# Nanobody variants against a YdhG-like domain-containing protein

The target is a YdhG-like domain-containing protein.

Target sequence: MAPANQVSIADIMTALDAQTAEQVQLLRDIIGSLDADLIEHVKWNAPSYVLDGEDRITMNLRNKEGVVKLVLHMGATRPEEKKGAPVLADDEGLVAWASDIRGLIAFADAHDIRAKEPALRRVLVGWLAIDHRAPGS

Starting nanobody, numbered sequentially along the chain: EVQLVESGGGLVQPGGSLTLSCAASGSSISDSLLAWYRQAPGKKRELVAGINSFLLKNYADSVKGRFTISRDNAKNSVYLQMNSLRAEDTAVYYCAVGDQEILSFEHWGQGTLVTVSS

The predicted pose of the binder on its target:
Amino acid sequence: MAPANQVSIADIMTALDAQTAEQVQLLRDIIGSLDADLIEHVKWNAPSYVLDGEDRITMNLRNKEGVVKLVLHMGATRPEEKKGAPVLADDEGLVAWASDIRGLIAFADAHDIRAKEPALRRVLVGWLAIDHRAPGS
Amino acid sequence: EVQLVESGGGLVQPGGSLTLSCAASGSSISDSLLAWYRQAPGKKRELVAGINSFLLKNYADSVKGRFTISRDNAKNSVYLQMNSLRAEDTAVYYCAVGDQEILSFEHWGQGTLVTVSS
């Protein structure tokens, strides 16, 4: 049976205000162009990106700061070291790390996304190249 | 530090229903990301359902339409209504509390066993 009443990406985009929708679409375009075999789906009422069966990038569209954020993570399969050094050696200063495998990238607005885009592409390519199934040690 | 106690697990026949409850103490969960995870023997722990402080919900595909997560901030509790249970739902179910900013879970309960007997 086809899943009825599933929230789609289009449904999410329609519900966003214009400024947020622009930011989300810019980020979707950037992530979708990385040639990384990502599957886009909905998680937490936002675009989320699966690589090899685990969500690796999830957008956070509703938070206390009221800005668009990307959550970099590796799902539940890899142990997380809260005090560990980030597994991504060069984050170009974009990521606020909460652990060795979990971090946030925040954007003030669409202009900020455009300004960060070259660095963001390099960071995301590096992030997705890390095998989420490998031990962190 | 928040402490989590799950209840409501047990043995149920296929097609049956259970309600799991998780009571938190030590801190308010009103601003927290809440979830139910499960782990079957020999399998990885997996997300079943989550709910954030804005009442946005997230379900595993395998449980959509059958399970409903809810929260009661006044009682500092989170619930999982499980309907139309199947043998593959057999697992230990864990309550988790976390940070919705980073989608991480910091505190876990000890778990409650759900067995769906075929």
């Amino acid at each position: 049976m086809a899943p009825a009443n599933q929230v789609s990406i289009a449904d999410i985009m329609t519900a966003l205000d214009a400024q947020t929708a622009e930011q989300v679409q810019l980020l979707r375009d950037i992530i979708g162009s990385l040639d990384a075999d990502l599957i886009e789906h909905v998680k937490w009422n936002a675009p989320s990106y699966v690589l090899d069966g685990e969500d690796r990038i999830t957008m956070n569209l509703r938070n206390k700061e009221g800005v668009v954020k990307l959550v970099l993570h590796m799902g539940a399969t890899r142990p997380e070291e809260k005090k560990g050094a980030p597994v991504l050696a060069d984050d170009e200063g974009l990521v606020a790390w909460a652990s060795d495998i979990r971090g946030l990238i925040a954007f003030a607005d669409a202009h900020d996304i455009r300004a960060k885009e070259p660095a963001l592409r390099r960071v995301l390519v590096g992030w997705l190249a890390i095998d989420h199934r490998a031990p962190g040690s | 530090e928040v402490q989590l106690v799950e209840s409501g697990g047990g043995l149920v026949q296929p097609g049956g229903s259970l309600t799991l409850s998780c009571a938190a103490s030590g801190s308010s969960i009103s601003d927290s990301l809440l979830a139910w995870y499960r782990q079957a023997p020999g399998k990885k722990r997996e997300l079943v359902a989550g709910i954030n402080s804005f009442l946005l919900k997230n379900y595993a595909d395998s449980v959509k339409g059958r399970f409903t997560i809810s929260r009661d901030n006044a009682k500092n509790s989170v619930y999982l209504q499980m309907n139309s249970l199947r043998a593959e739902d057999t697992a230990v179910y864990y309550c988790a509390v976390g940070d919705q900013e980073i989608l991480s879970f910091e505190h876990w309960g000890q778990g409650t066993l759900v067995t769906v007997s075929s």

Binding has not been measured, and every structure and outcome described here is a computed prediction.

## Round 1: L56T

In summary, L56T is predicted to be a large improvement on the starting design. In the binder's CDR2, L56 rests against target N45, whereas T56 lies against the neighboring W44. Binder F54 also reaches target N63, while binder E101 loses a backbone hydrogen bond to target N60. A shorter, β-branched side chain may fit beside the tryptophan more comfortably than leucine does. This variant becomes the baseline, the best design so far and the parent of the next variant.

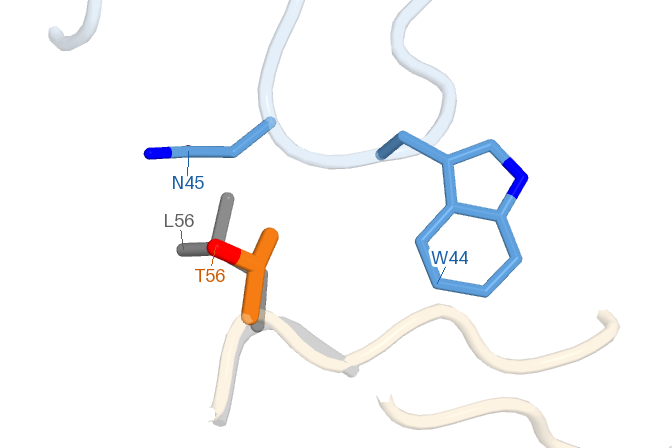
Binder edit L56T beside target W44 and N45, with the old side chain in gray, the new one in orange and target residues in blue. Each close-up shows one of several predicted models, with close polar atoms joined by dashes; a bond that most other predictions lack is treated as absent in the text.

## Round 2: T56V+E101D+L103F

For T56V+E101D+L103F, the computed verdict is a gain. Binder V56 stays on target W44 and adds R62. In CDR3, D101 keeps the salt bridge to target K69, remains near the like charge of target E65, and recovers the backbone hydrogen bond to target N60. Binder F103 retains leucine's contacts with target W44, T58 and V71 and extends to N60, but gives up a backbone hydrogen bond to target R102.

Elsewhere, binder F54 gains target K64, binder Q100 forms a backbone hydrogen bond to target N60, and binder I102 leaves target A98. This comparison alone cannot assign the gain to any one edit. All three are carried into the new baseline.

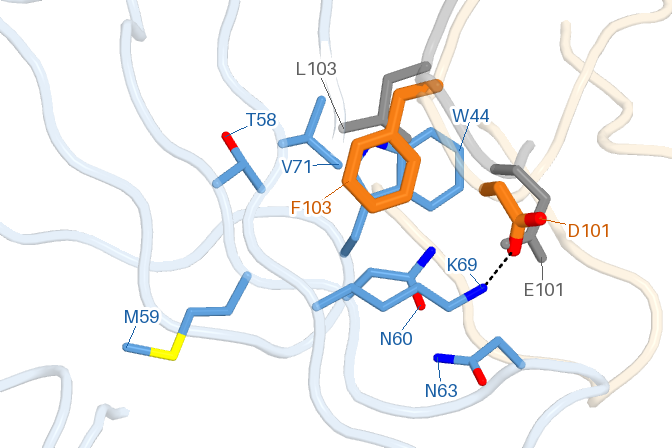
Binder edits L103F and E101D among target W44, T58, N60, K69 and V71.

## Round 3: D101S+F103Y+E106R

The binder bearing D101S+F103Y+E106R is predicted to hold the target far less well than the baseline. Within CDR3, S101 keeps the backbone hydrogen bond to target N60 but cannot form the salt bridge to target K69. Binder R106 replaces a salt bridge to target K82 with a glancing contact between like charges. Binder Y103 preserves the ring's packing and adds a hydrogen bond to the backbone of target M59. The lost charge pairs are a plausible cause, although the edits are not separated and the tyrosine could also contribute. None is kept.

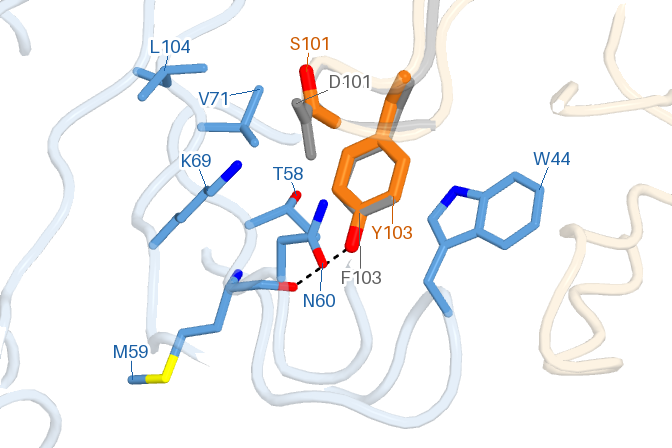
Binder edits F103Y and D101S with target W44, T58, M59, N60, K69 and V71.

## Round 4: F103L

F103L amounts to a neutral change in the prediction. Back at this CDR3 position, leucine touches target W44, T58 and V71, loses N60, and restores the backbone hydrogen bond to target R102. Binder I102 also regains target A98. The two large hydrophobic residues seem to offer an even trade, which suggests that L103F is not the main source of the gain in round 2. The baseline retains F103.

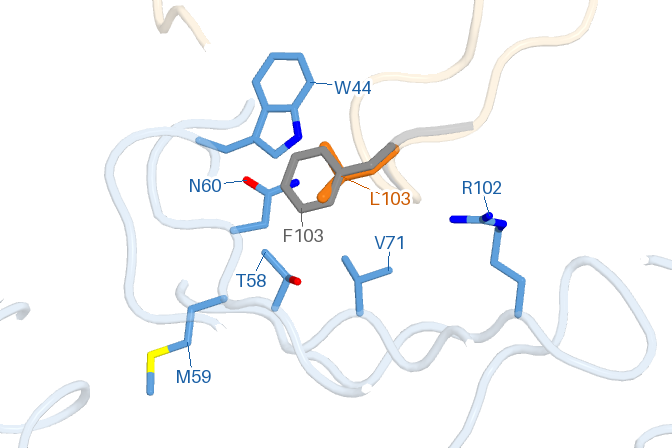
Binder edit F103L with target W44, T58, N60, V71 and R102.

## Round 5: I102L

The modelled verdict on I102L is neutral. Either isomer at this CDR3 position makes a backbone hydrogen bond to target R102 and lies against target R102 and L104. Leucine additionally reaches target A98 and G103, and binder D101 comes into contact with target L104. This stretch of the target appears to accept either aliphatic shape, and the extra contacts bring no evident benefit. Binder I102 stays.

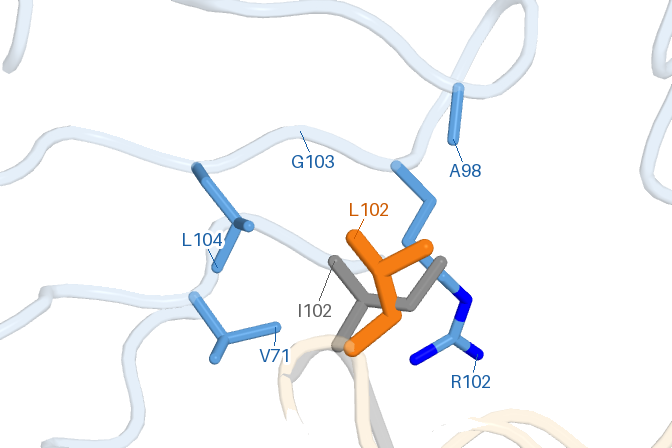
Binder edit I102L against target A98, R102, G103 and L104.

## Round 6: F54I

With F54I, the binder is expected to attach less well than the baseline. The CDR2 phenylalanine spans target loop residues R62, N63 and K64, while isoleucine reaches only N63 and K64. Packing around target W44 also shifts, as binder V56 loses contact and binder L47 and F105 gain it. A broad aromatic ring probably covers the long arginine and lysine side chains better than a compact, branched group. The baseline keeps F54.

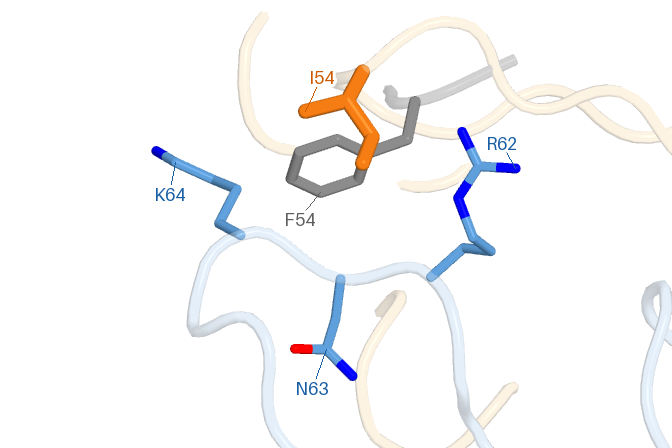
Binder edit F54I beside target R62, N63 and K64.

## Round 7: D101E

Overall, D101E is a predicted setback. Both acids at this CDR3 position pair with target K69, make a backbone hydrogen bond to target N60 and sit near target E65, so their own contacts do not explain the difference. Binder I102 does lose its contact with target L104, hinting that the extra methylene disturbs the adjacent packing. This single reversal supports E101D as a contributor in round 2, and D101 is retained.

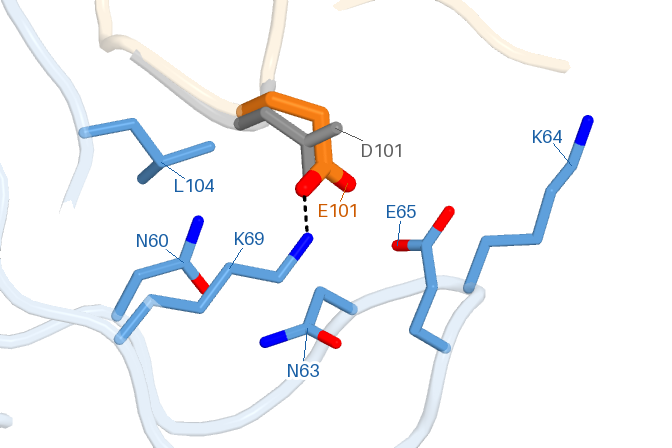
Binder edit D101E with target N60, E65, K69 and L104.

## Round 8: G50A

For G50A, the predicted verdict is a large loss. Glycine at this CDR2 position only grazes target W44, whereas alanine presses against it, and binder F54 loses target K64. A new contact need not be favorable: the methyl group may crowd the tryptophan, or the binder may need the backbone freedom of glycine here. The edit is not carried forward.

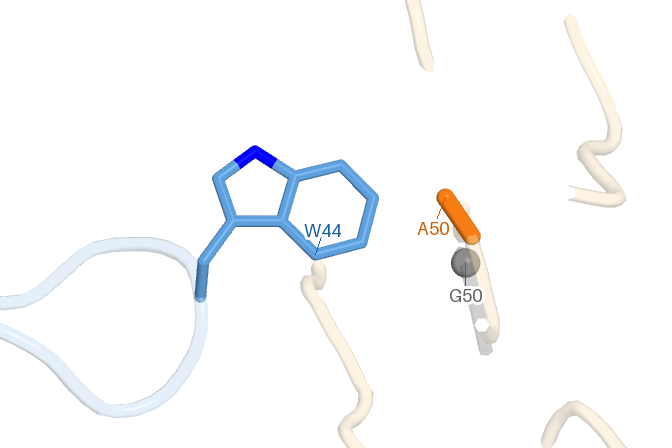
Binder edit G50A next to target W44.

## Round 9: N58L

The N58L variant is modelled as binding more weakly than the baseline. In CDR2, N58 both touches target W44 and hydrogen bonds to its backbone. Leucine keeps the packing and adds target K43, but its side chain has no polar group to make that bond. The amide's directional interaction therefore seems to be worth more than added hydrophobic surface. Binder N58 remains.

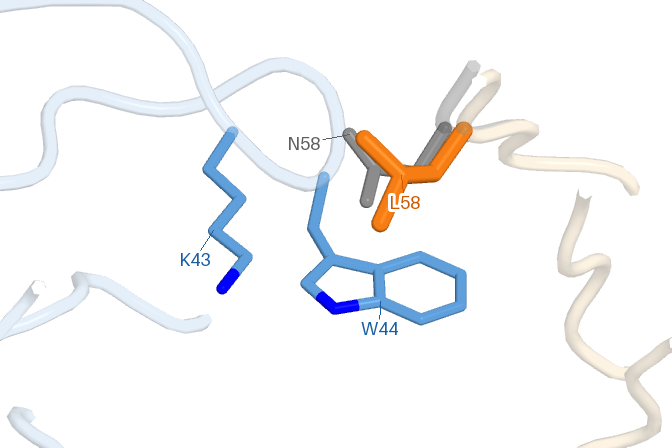
Binder edit N58L beside target K43 and W44.

## Round 10: F103Q

F103Q comes out as a large setback in the prediction. The CDR3 glutamine still touches target W44 and V71 and makes a backbone hydrogen bond to target R102, but loses target T58 and N60. Binder I102 gains target A98, while binder F54 loses target K64. Because leucine is tolerated here, the missing aromatic ring is unlikely to be the cause. More probably, a polar amide is poorly suited to the space between the tryptophan and valine. The baseline is unchanged.

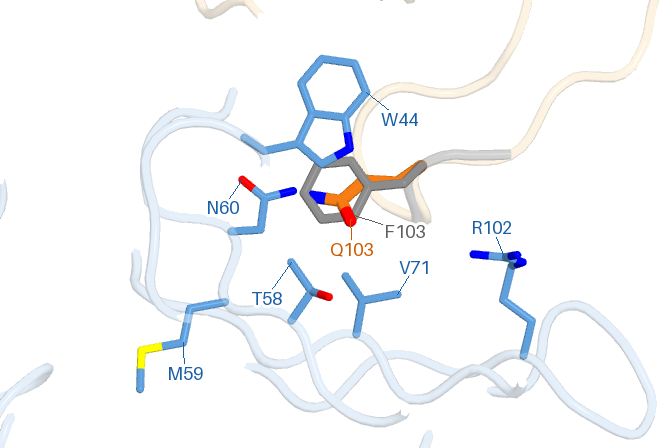
Binder edit F103Q among target W44, T58, N60, V71 and R102.

## Round 11: L33F

The computed verdict on L33F is a heavy loss. Leucine and phenylalanine at this CDR1 position both lie against target W44, and the only contact lost is between binder I102 and target L104. The contacts do not account for so large an effect. One possibility is that the bigger, rigid ring overfills the space beside the tryptophan. Binder L33 is kept.

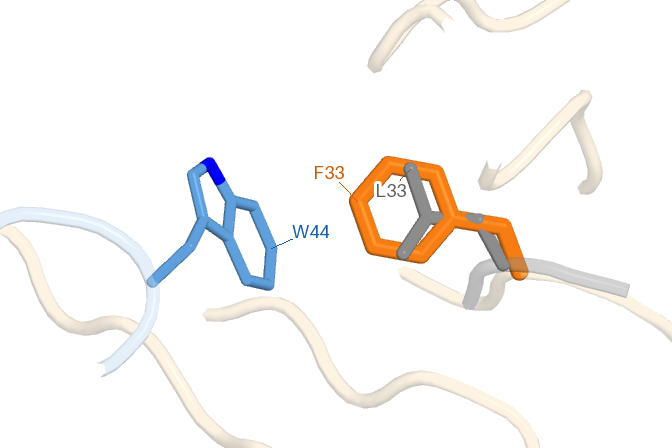
Binder edit L33F next to target W44.

## Round 12: L33F+F54E+Q100T

The binder carrying L33F+F54E+Q100T is predicted to bind far worse than the baseline. Before these edits, CDR1 L33 touches target W44, CDR2 F54 covers target R62, N63 and K64, and CDR3 Q100 makes a backbone hydrogen bond to target N60. The variant cannot be placed reliably on the target, so its new contacts are unknown. Since L33F is strongly unfavorable alone, the result says little about F54E or Q100T individually. All three edits are dropped.

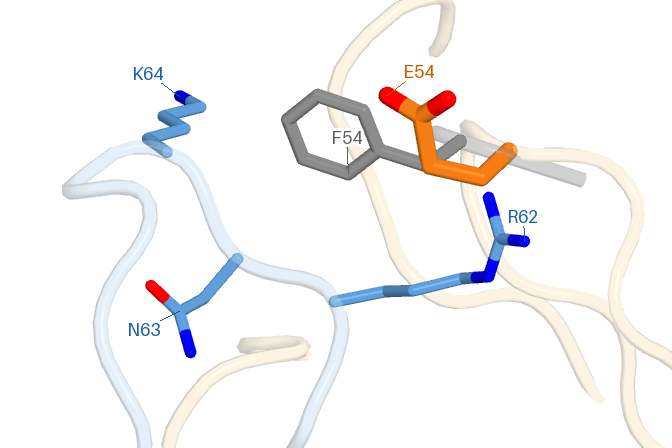
Binder edit F54E with target R62, N63 and K64.

## Round 13: N52E

In sum, N52E is a modelled setback. The CDR2 asparagine only brushes target R62, while glutamate forms a salt bridge with it and touches target W44. The surroundings also rearrange: binder V56 moves from target W44 to N45, binder F54 loses target K64, binder F105 meets target W44, and binder framework residue K44 meets target T77. The cost of shifting the neighbors, or of partly removing a carboxylate from water, may outweigh the new charge pair. The edit is not retained.

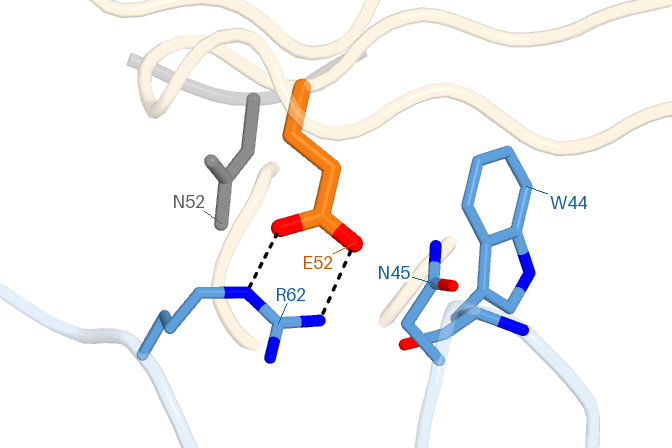
Binder edit N52E with target W44, N45 and R62.

## Round 14: E106D

For E106D, the predicted verdict is neutral. Both acids at this CDR3 position form a salt bridge with target K82, and no other contact changes. The flexible lysine, which sits in a loop, can presumably accommodate either length. The baseline continues with E106.

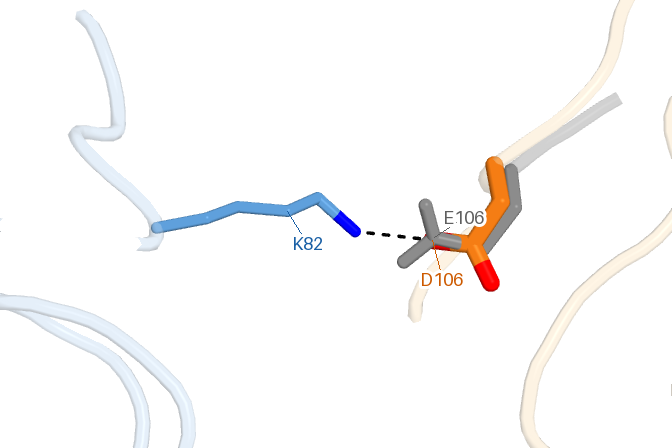
Binder edit E106D beside target K82.

## Round 15: N52T

With N52T, the binder is expected to hold the target better than the baseline. Threonine exchanges the asparagine's marginal contact with target R62 for packing against target W44, although a salt bridge between binder D31 and target K64 is lost. Glutamate at this CDR2 position also reaches the tryptophan, so that contact alone is not a sufficient explanation. Threonine's advantage may be that it is small and uncharged, and leaves the contacts of binder F54 and V56 intact. N52T joins the baseline.

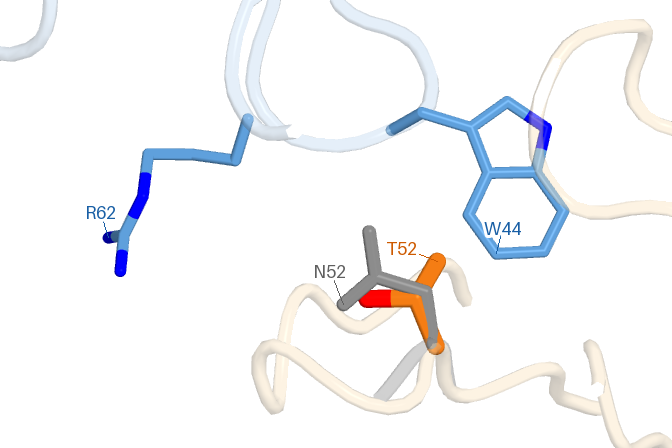
Binder edit N52T with target W44 and R62.

## Round 16: F103V

F103V is, in summary, a large predicted setback. Valine in CDR3 keeps target W44 but no longer reaches target T58, N60 or V71. A backbone hydrogen bond to target R102 returns, as does the contact between binder I102 and target A98, without making up the difference. Valine is probably too short to fill a site that leucine and phenylalanine both span. The baseline keeps F103.

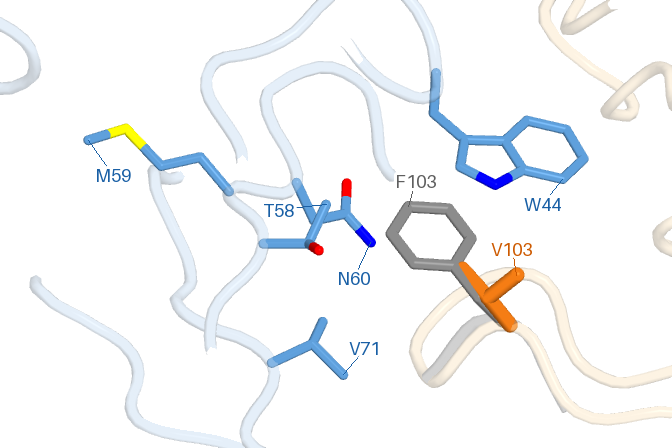
Binder edit F103V among target W44, T58, N60 and V71.

## The design with N52T+L56V+E101D+L103F

The best design overall is the baseline from round 15, which differs from the start by N52T+L56V+E101D+L103F. It is predicted to bind far better than the starting nanobody, and its interface is modelled with confidence.

Final sequence: EVQLVESGGGLVQPGGSLTLSCAASGSSISDSLLAWYRQAPGKKRELVAGITSFLVKNYADSVKGRFTISRDNAKNSVYLQMNSLRAEDTAVYYCAVGDQDIFSFEHWGQGTLVTVSS

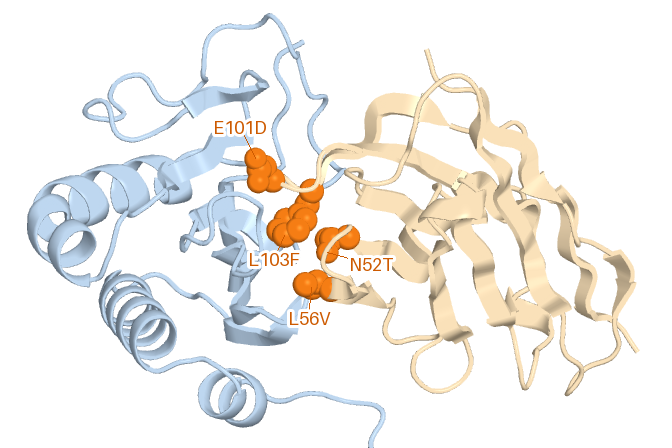
The whole final complex, with the target in pale blue, the binder in pale orange and the side chains that differ from the start as orange spheres.

## What the predictions favor

The predictions favor a close but uncrowded fit around target W44, which is contacted by binder L33, T52, V56, N58 and F103. In the binder, short β-branched residues suit positions 52 and 56, leucine suits 33, and glycine suits 50. Asparagine is preferred to leucine at 58, probably for its hydrogen bond to the tryptophan's backbone. Nearby, the aromatic ring of binder F54 covers the target loop from R62 to K64.

In CDR3, binder position 103 favors a large hydrophobic residue, phenylalanine or leucine, that reaches target T58 and V71. Binder position 102 accepts isoleucine or leucine, and backbone hydrogen bonds tie binder residues 100 to 102 to target N60 and R102. Aspartate is the preferred acid at binder position 101, opposite target K69. Either acid serves at binder position 106, although its salt bridge to target K82 is not among the final model's contacts.

The predictions disfavor added bulk at binder positions 33 and 50, glutamate at 52, isoleucine at 54, and a short or polar residue such as valine or glutamine at 103. Removing the acids at 101 and 106 also looks unfavorable, though that evidence comes only from combined edits. Against this target, side-chain size and polarity appear to matter more than simply adding contacts.